User: The target is the Cupin 2 conserved barrel domain-containing protein from Mucorales.

Target sequence: MISSTSSVSSSVSKATSTADQYTPIPHFPACLGGEWKNIIKTPYLKTTMKFRAGTSLPPHHFPTMSRITVLSGSMQIDDLQTSQAYILSQSEDCVIPALLVHEIQFLENVEFEFELNSKDMIIYWDFEER

Starting minibinder: MDPVALKALEVAEEIAREQGLEIASVEEGEGELAGKRYRLWTYRFKGAPRAVLRAYYYADENMLVINFEHTLDSGKKDIIWRPLYL

Structure prediction before any mutation:
Amino acid sequence: MISSTSSVSSSVSKATSTADQYTPIPHFPACLGGEWKNIIKTPYLKTTMKFRAGTSLPPHHFPTMSRITVLSGSMQIDDLQTSQAYILSQSEDCVIPALLVHEIQFLENVEFEFELNSKDMIIYWDFEER
Amino acid sequence: MDPVALKALEVAEEIAREQGLEIASVEEGEGELAGKRYRLWTYRFKGAPRAVLRAYYYADENMLVINFEHTLDSGKKDIIWRPLYL
Repeated sequence: MISSTSSVSSSVSKATSTADQYTPIPHFPACLGGEWKNIIKTPYLKTTMKFRAGTSLPPHHFPTMSRITVLSGSMQIDDLQTSQAYILSQSEDCVIPALLVHEIQFLENVEFEFELNSKDMIIYWDFEER
Repeated sequence: MDPVALKALEVAEEIAREQGLEIASVEEGEGELAGKRYRLWTYRFKGAPRAVLRAYYYADENMLVINFEHTLDSGKKDIIWRPLYL
């Protein structure tokens, strides 16, 4: 049987996605740092974020339910209404109820998925200026 | 006829209504963050000199980023951050 598969295939256009690279979260309040990528907004918002160890997010809440799933590293979520703390490590997740005021401490360099039960991301910050 | 400016106004009016405020003025500008250019609309509100809304538009991503800040008499800041892909 004579068969050779050295043919040059038709051009297969394969787009290289630049959305796969982290970029700074734009105009994030209080110079909190943080980077995000792969923002999806249908059927609801989902994005991947990373923050450096030793940084934090001050008290805040969302208008709808959200979920955090840790991909690497670790973080602590402080429920400021019950004073309970939740430490999440790789592969663990947590559901944050709508309107729950919470604070986040990044214990290690962390990468996590963030989902919000909304078409748009919106954050209400609850910190006070002295 | 600028559809991005109309969207920025729509969101600004939505937040103003939510906050019990009325838009007094808008100022258009531009800037740059992390090497990316943006167009900017700055909204101010009647009777609330310490309330401001900034809408940043990034054409490359077709994204509008909204920052609303209102500093209350107590010193507390009500801050809303909302990115929108158009």

All structures and outcomes discussed here are computed predictions, not laboratory measurements.

What happens when the binder changes alanine 34 to isoleucine, tyrosine 58 to valine and isoleucine 79 to phenylalanine?

Advisor: Predicted affinity decreases sharply, and no reliable complex emerges. In the parent sequence, Tyr58 packs against and hydrogen-bonds to target His27, while Ile79 lies against target Trp125 and Phe127. Valine cannot make that side-chain hydrogen bond, but the three effects cannot be separated.

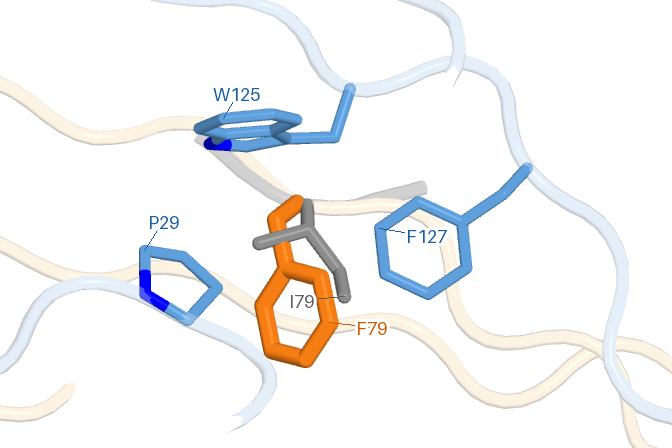
Isoleucine 79 to phenylalanine, overlaid on the parent pose near target Pro29, Trp125 and Phe127, with the old side chain gray, the new one orange and target residues blue. Throughout, dashed lines are the polar contacts of just the one model drawn; only those that persist from model to model count as bonds in the text.

User: What about isoleucine 80 to lysine, leucine 84 to aspartate and tyrosine 85 to glutamine?

Advisor: This candidate is expected to be a much weaker binder, with no dependable pose. Three packing residues turn polar: Ile80 against target Tyr124, Leu84 against Asp120, and Tyr85 against Ile39 and Lys41. The new aspartate may also repel target Asp120.

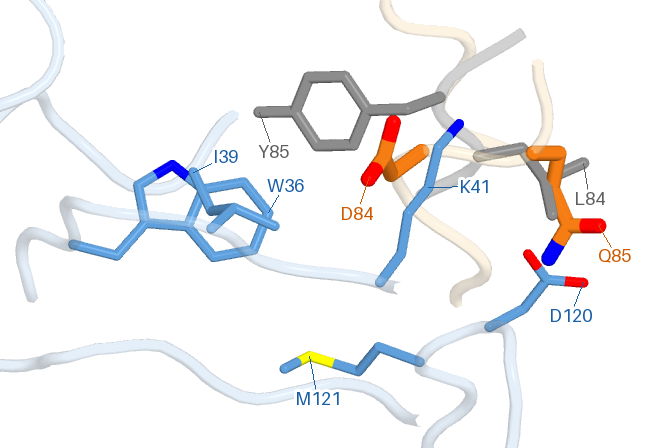
Tyrosine 85 to glutamine and leucine 84 to aspartate, overlaid on the parent pose near target Ile39, Lys41 and Asp120.

User: Glutamate 18 to aspartate with leucine 84 to tyrosine?

Advisor: The pair is predicted to be deleterious, and the pose is uncertain. Glu18, on the binder's helix, hydrogen-bonds to target Tyr124. Aspartate has less reach, and tyrosine may fit poorly where Leu84 meets target Asp120.

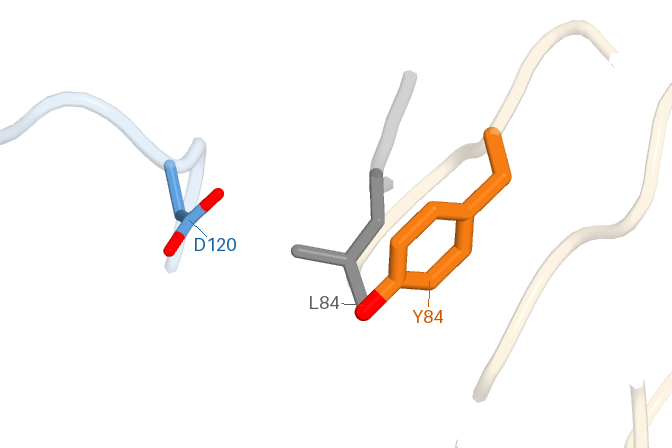
Leucine 84 to tyrosine beside target Asp120.

User: Methionine 63 to tyrosine and tryptophan 81 to valine?

Advisor: They come out far behind in the prediction, without a trustworthy pose. Met63 touches target Pro26, while Trp81, on the binder's fifth strand, packs among target Ile25, Phe28, Trp36, Met121 and Ile123. Valine probably leaves much of that hydrophobic pocket empty.

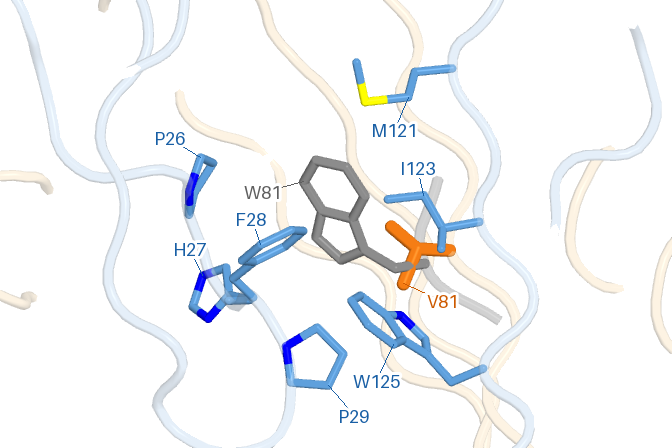
Tryptophan 81 to valine, overlaid on the parent pose near target Phe28, Met121 and Ile123.

User: How about tyrosine 38 to methionine, arginine 82 to glutamate and leucine 86 to phenylalanine?

Advisor: Predicted affinity falls steeply, and the binder has no settled placement. In the parent, Tyr38 packs against target His27, Arg82 forms a salt bridge with target Asp120, and Leu86 makes no lasting contact. Putting a negative charge near Asp120 is one plausible cause.

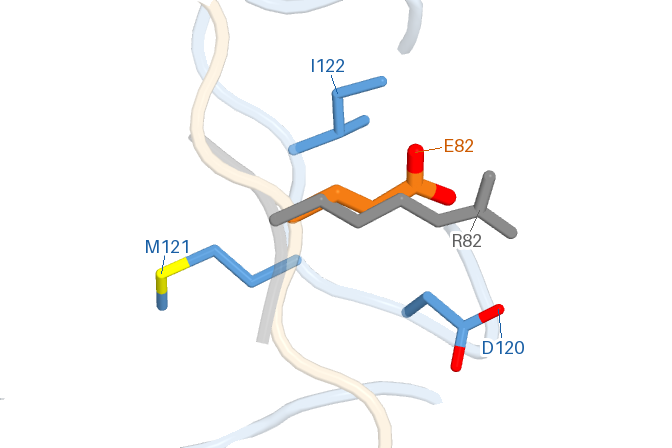
Arginine 82 to glutamate, overlaid on the parent pose near target Asp120 and Ile122.

User: And proline 83 to valine alone?

Advisor: It is expected to be a much stronger binder and becomes the parent sequence. Pro83 packs against target Trp36 and Met121, but proline has no backbone NH to donate. Valine keeps the Trp36 contact and adds a backbone hydrogen bond with Met121. This likely extends the strand pairing that binder residues 79 and 81 already make with target Trp125 and Ile123.

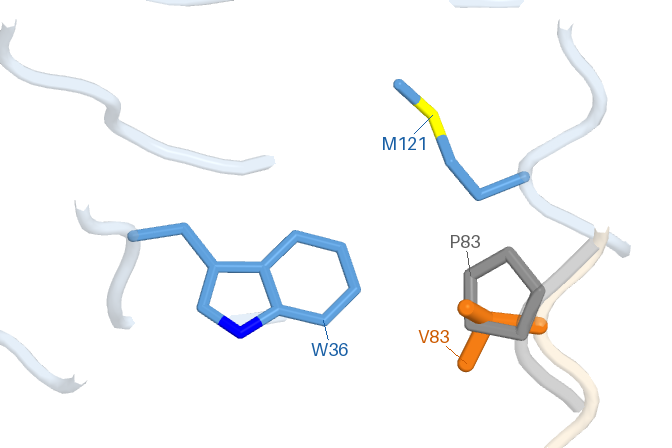
Proline 83 to valine beside target Trp36 and Met121.

User: Aspartate 78 to serine, tryptophan 81 to isoleucine and tyrosine 85 to glutamine?

Advisor: The combination is predicted to be strongly deleterious and yields no reliable pose. Asp78 only grazes target Trp125, so the likelier causes are the lost rings: Trp81 in the pocket, and Tyr85 against target Ile39 and Lys41.

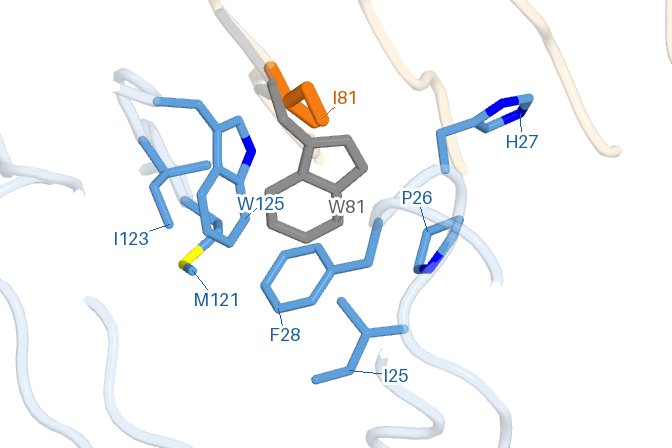
Tryptophan 81 to isoleucine among target Ile25, Phe28, Met121 and Ile123.

User: Tyrosine 38 to glutamine with valine 83 to isoleucine?

Advisor: This one comes out behind in the prediction. Ile83 keeps valine's contacts and also reaches target Pro26, whereas Gln38 nearly loses touch with target His27. That suggests the missing ring at 38 is the cost, though neither substitution is isolated.

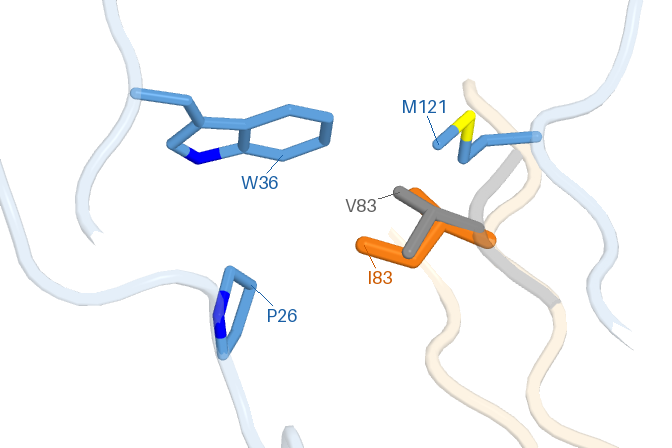
Valine 83 to isoleucine near target Pro26, Trp36 and Met121.

User: What does tryptophan 81 to tyrosine do?

Advisor: Predicted affinity increases, and the substitution is carried forward. Tyrosine trades a contact with target Trp36 for one with Pro29, keeping the other pocket contacts and the hydrogen bonds to the backbones of Pro26 and Ile123. Binder Val83 now also packs against target Met121, so the smaller ring may let the strand settle better.

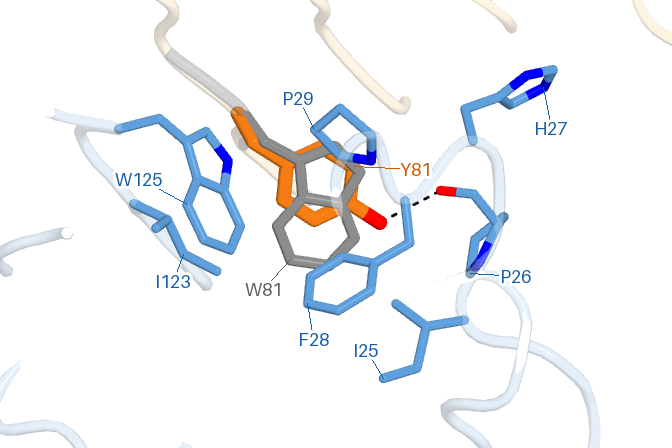
Tryptophan 81 to tyrosine among target Ile25, Pro26, Phe28, Pro29 and Ile123.

User: Aspartate 78 to proline and arginine 82 to glutamine?

Advisor: Together they are predicted to be beneficial, and both join the parent sequence. Asp78 has no stable contact, but proline nestles against target Pro29, Trp125 and Phe127. Gln82 gives up the salt bridge while still packing against target Ile122, and binder Tyr85 gains backbone hydrogen bonds to target Lys119 and Asp120. These gains seem to outweigh the lost bridge and a few lost packing contacts.

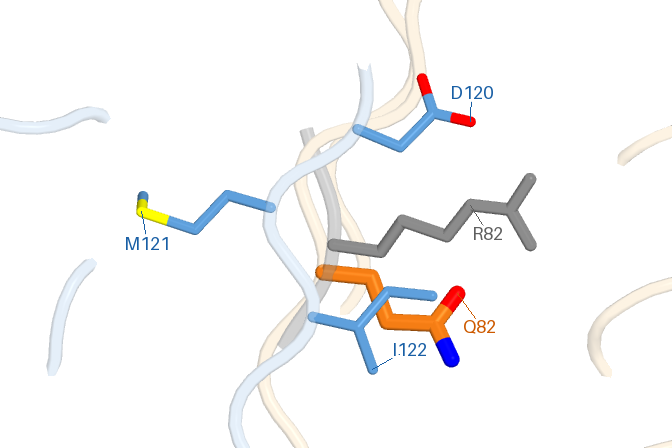
Arginine 82 to glutamine near target Asp120 and Ile122.

User: Then proline 78 to leucine?

Advisor: It is expected to be a weaker binder. Leucine leaves target Pro29, Trp125 and Phe127 and rests against Asp126. Neighboring binder residues form new contacts that apparently do not compensate, suggesting that proline's compact ring suits this patch better than a flexible hydrophobic chain.

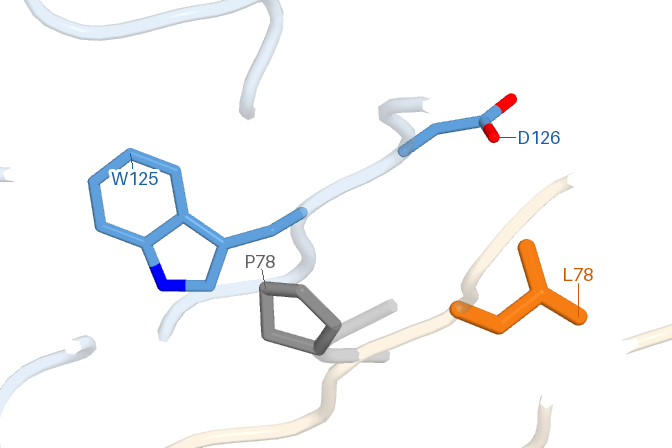
Proline 78 to leucine near target Trp125 and Asp126, with the parent overlaid on the new pose.

User: Tyrosine 81 to valine?

Advisor: Predicted affinity drops markedly. Of its pocket contacts, position 81 retains only target Ile123, and binder Tyr38 and Asn67 also lose hold of target His27. The ring thus appears both to fill the pocket and to steady the neighboring target loop.

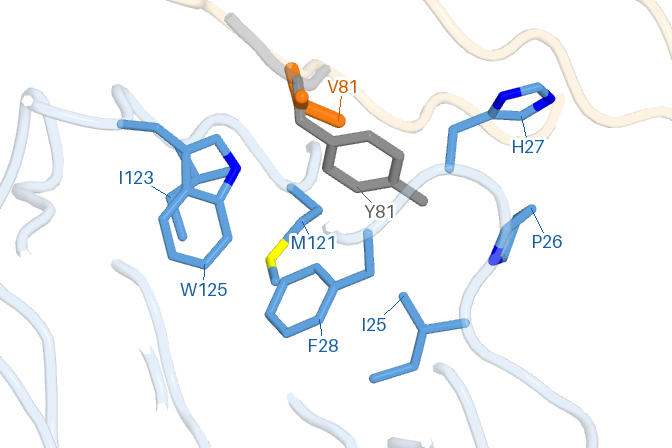
Tyrosine 81 to valine among target Ile25, Phe28, Met121 and Ile123.

User: And tyrosine 81 to lysine?

Advisor: Lysine comes out far behind in the prediction, with no credible pose. It is long enough to enter the pocket, but would probably bury a charge beside target Ile25, Phe28 and Ile123 without replacing the ring's flat surface.

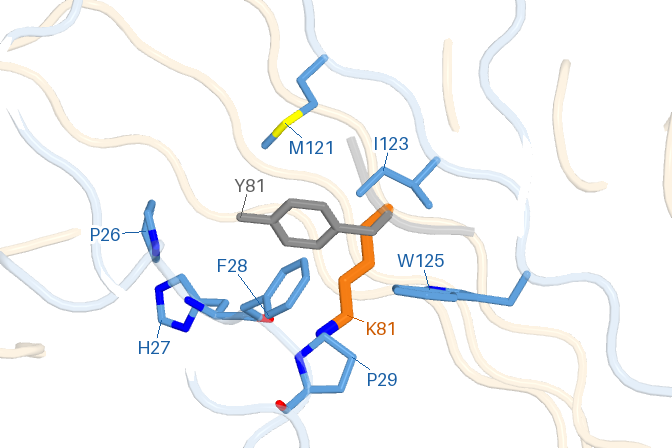
Tyrosine 81 to lysine, overlaid on the parent pose near target Phe28, Met121 and Ile123.

User: Asparagine 67 to serine with isoleucine 79 to tyrosine?

Advisor: The pair is predicted to be neutral, so the parent stays. Ser67 loses the hydrogen bond to the backbone of target His27. Tyr79 keeps its strand pairing and packs against target Pro29 and Trp125, but binder Pro78 loses its contacts there. Gains and losses may cancel.

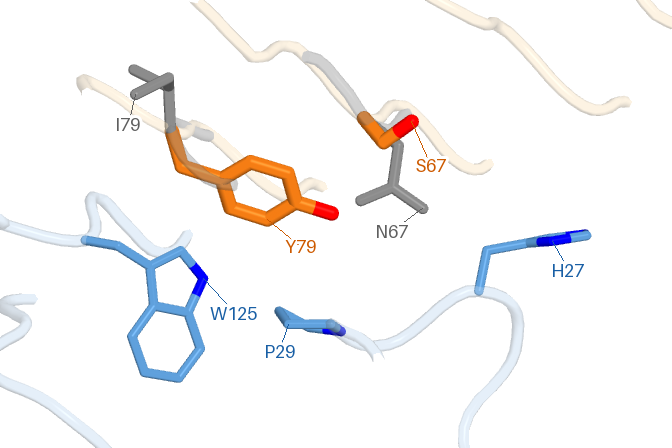
Isoleucine 79 to tyrosine and asparagine 67 to serine near target His27, Pro29 and Trp125.

User: Alanine 34 to serine, histidine 70 to glutamate and leucine 72 to isoleucine?

Advisor: This candidate comes out ahead in the prediction and becomes the parent sequence. Ser34 just brushes target Pro24, and positions 70 and 72 make no persistent target contact before or after. Binder Tyr81 gains packing against target Pro26, but the contacts do not really explain the improvement.

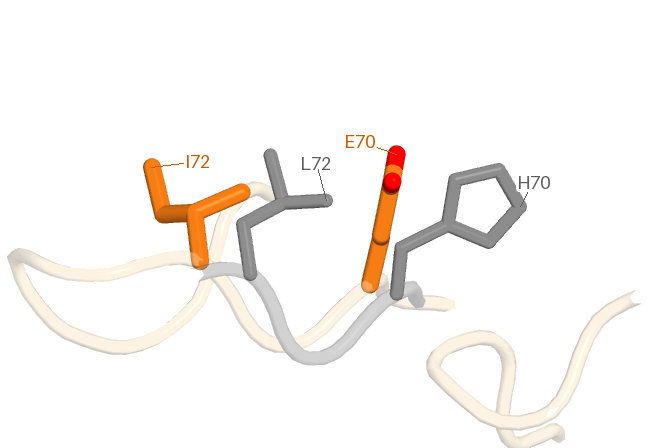
Leucine 72 to isoleucine and histidine 70 to glutamate, with no target residue close enough to draw.

User: Glutamate 18 to aspartate on its own?

Advisor: Predicted affinity is essentially unchanged, and Glu18 stays. The shorter side chain loses the hydrogen bond to target Tyr124, which therefore seems dispensable. This hints that tyrosine at 84 causes the earlier paired decline, although that parent differs.

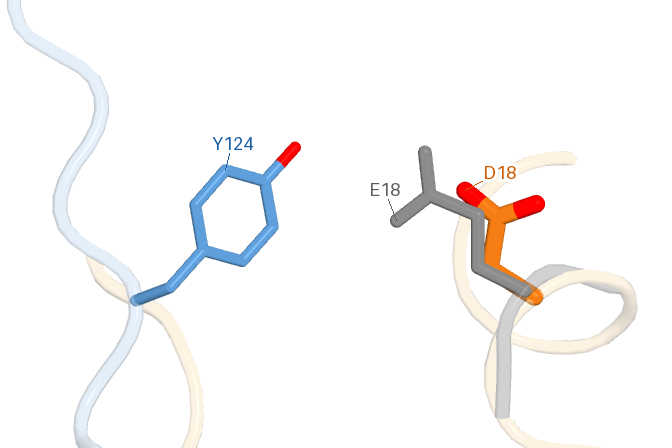
Glutamate 18 to aspartate beside target Tyr124.

User: Tyrosine 56 to asparagine, lysine 77 to glutamate and isoleucine 80 to valine?

Advisor: This is expected to be a far weaker binder, and it cannot be placed reliably. In the parent, these residues pack against target His27, Phe127 and Tyr124, respectively. Removing a ring, reversing a charge and trimming a side chain could each contribute.

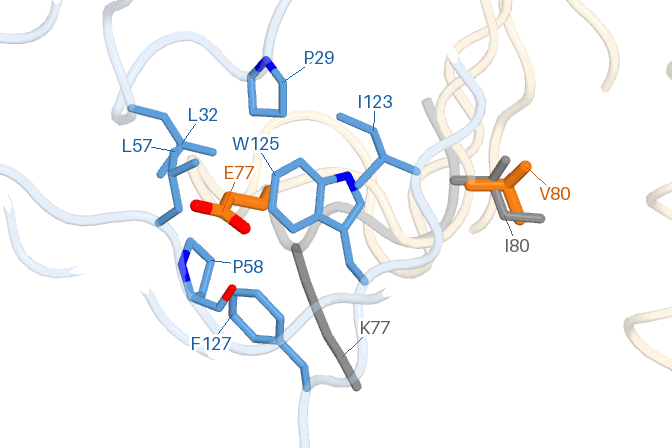
Lysine 77 to glutamate and isoleucine 80 to valine, overlaid on the parent pose near target Ile123, Trp125 and Phe127.

User: Glutamate 61 to tyrosine and tyrosine 85 to phenylalanine?

Advisor: They come out level in the prediction and are not kept. Position 61 loses only a glancing contact with target Lys41. Phe85 preserves the backbone hydrogen bonds and Lys41 packing while adding target Ile39 and Leu45, so the hydroxyl looks unnecessary.

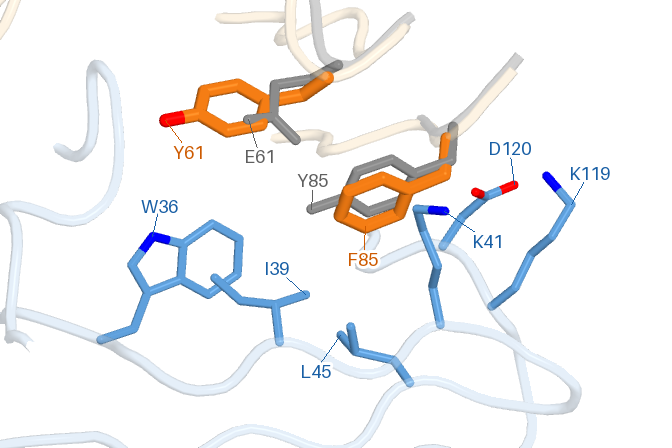
Tyrosine 85 to phenylalanine and glutamate 61 to tyrosine near target Ile39, Lys41 and Leu45.

User: Tyrosine 81 to phenylalanine?

Advisor: It is predicted to be neutral, and Tyr81 remains. Phenylalanine loses the hydrogen bond and packing with target Pro26 but keeps the other pocket contacts. The ring appears to matter much more than its hydroxyl.

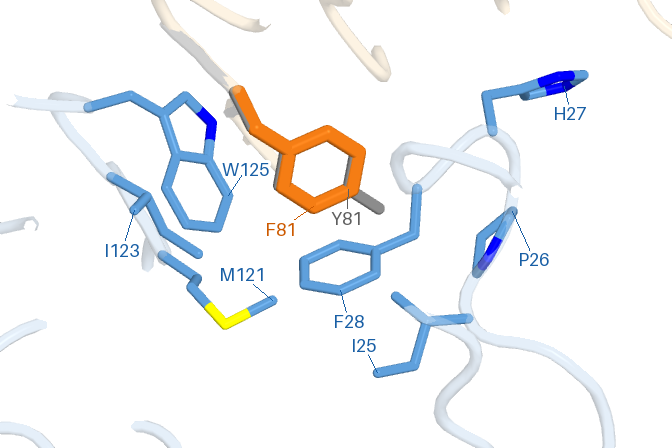
Tyrosine 81 to phenylalanine among target Ile25, Pro26, Phe28 and Ile123.

User: Which design is best overall, and what does this target want?

Advisor: The best design carries Ser34, Glu70, Ile72, Pro78, Tyr81, Gln82 and Val83. It has a confidently modeled interface and is expected to be a much stronger binder than the starting design.

Final sequence: MDPVALKALEVAEEIAREQGLEIASVEEGEGELSGKRYRLWTYRFKGAPRAVLRAYYYADENMLVINFEETIDSGKKPIIYQVLYL

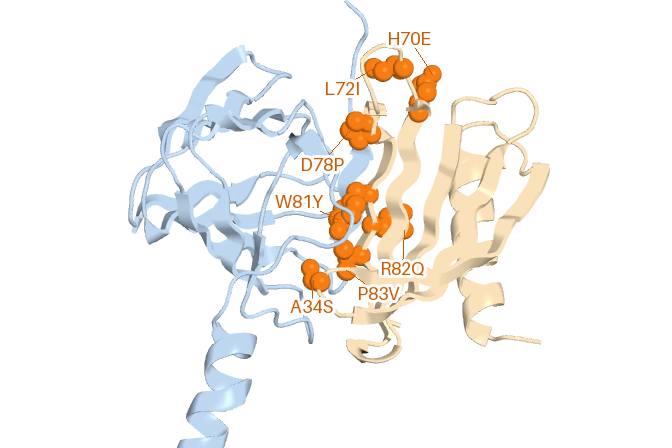
The final complex, with the target pale blue, the binder pale orange and side chains that differ from the start as orange spheres.

The predictions favor a binder strand that pairs with target Met121, Ile123 and Trp125 through positions 83, 81 and 79. Position 83 does best with valine, which offers a backbone NH and packs against target Trp36. Position 81 needs an aromatic ring, preferably tyrosine or phenylalanine, and proline suits 78, against target Pro29, Trp125 and Phe127.

Combined substitutions more tentatively support keeping binder Tyr38, Tyr56 and Tyr58 around target His27, aliphatic residues at 80 and 84, and a ring at 85. The hydrogen bond from binder Glu18 and the salt bridge from position 82 appear optional. The predictions disfavor proline at 83, leucine at 78, small aliphatic residues or lysine at 81 and, less certainly, acidic side chains near target Asp120.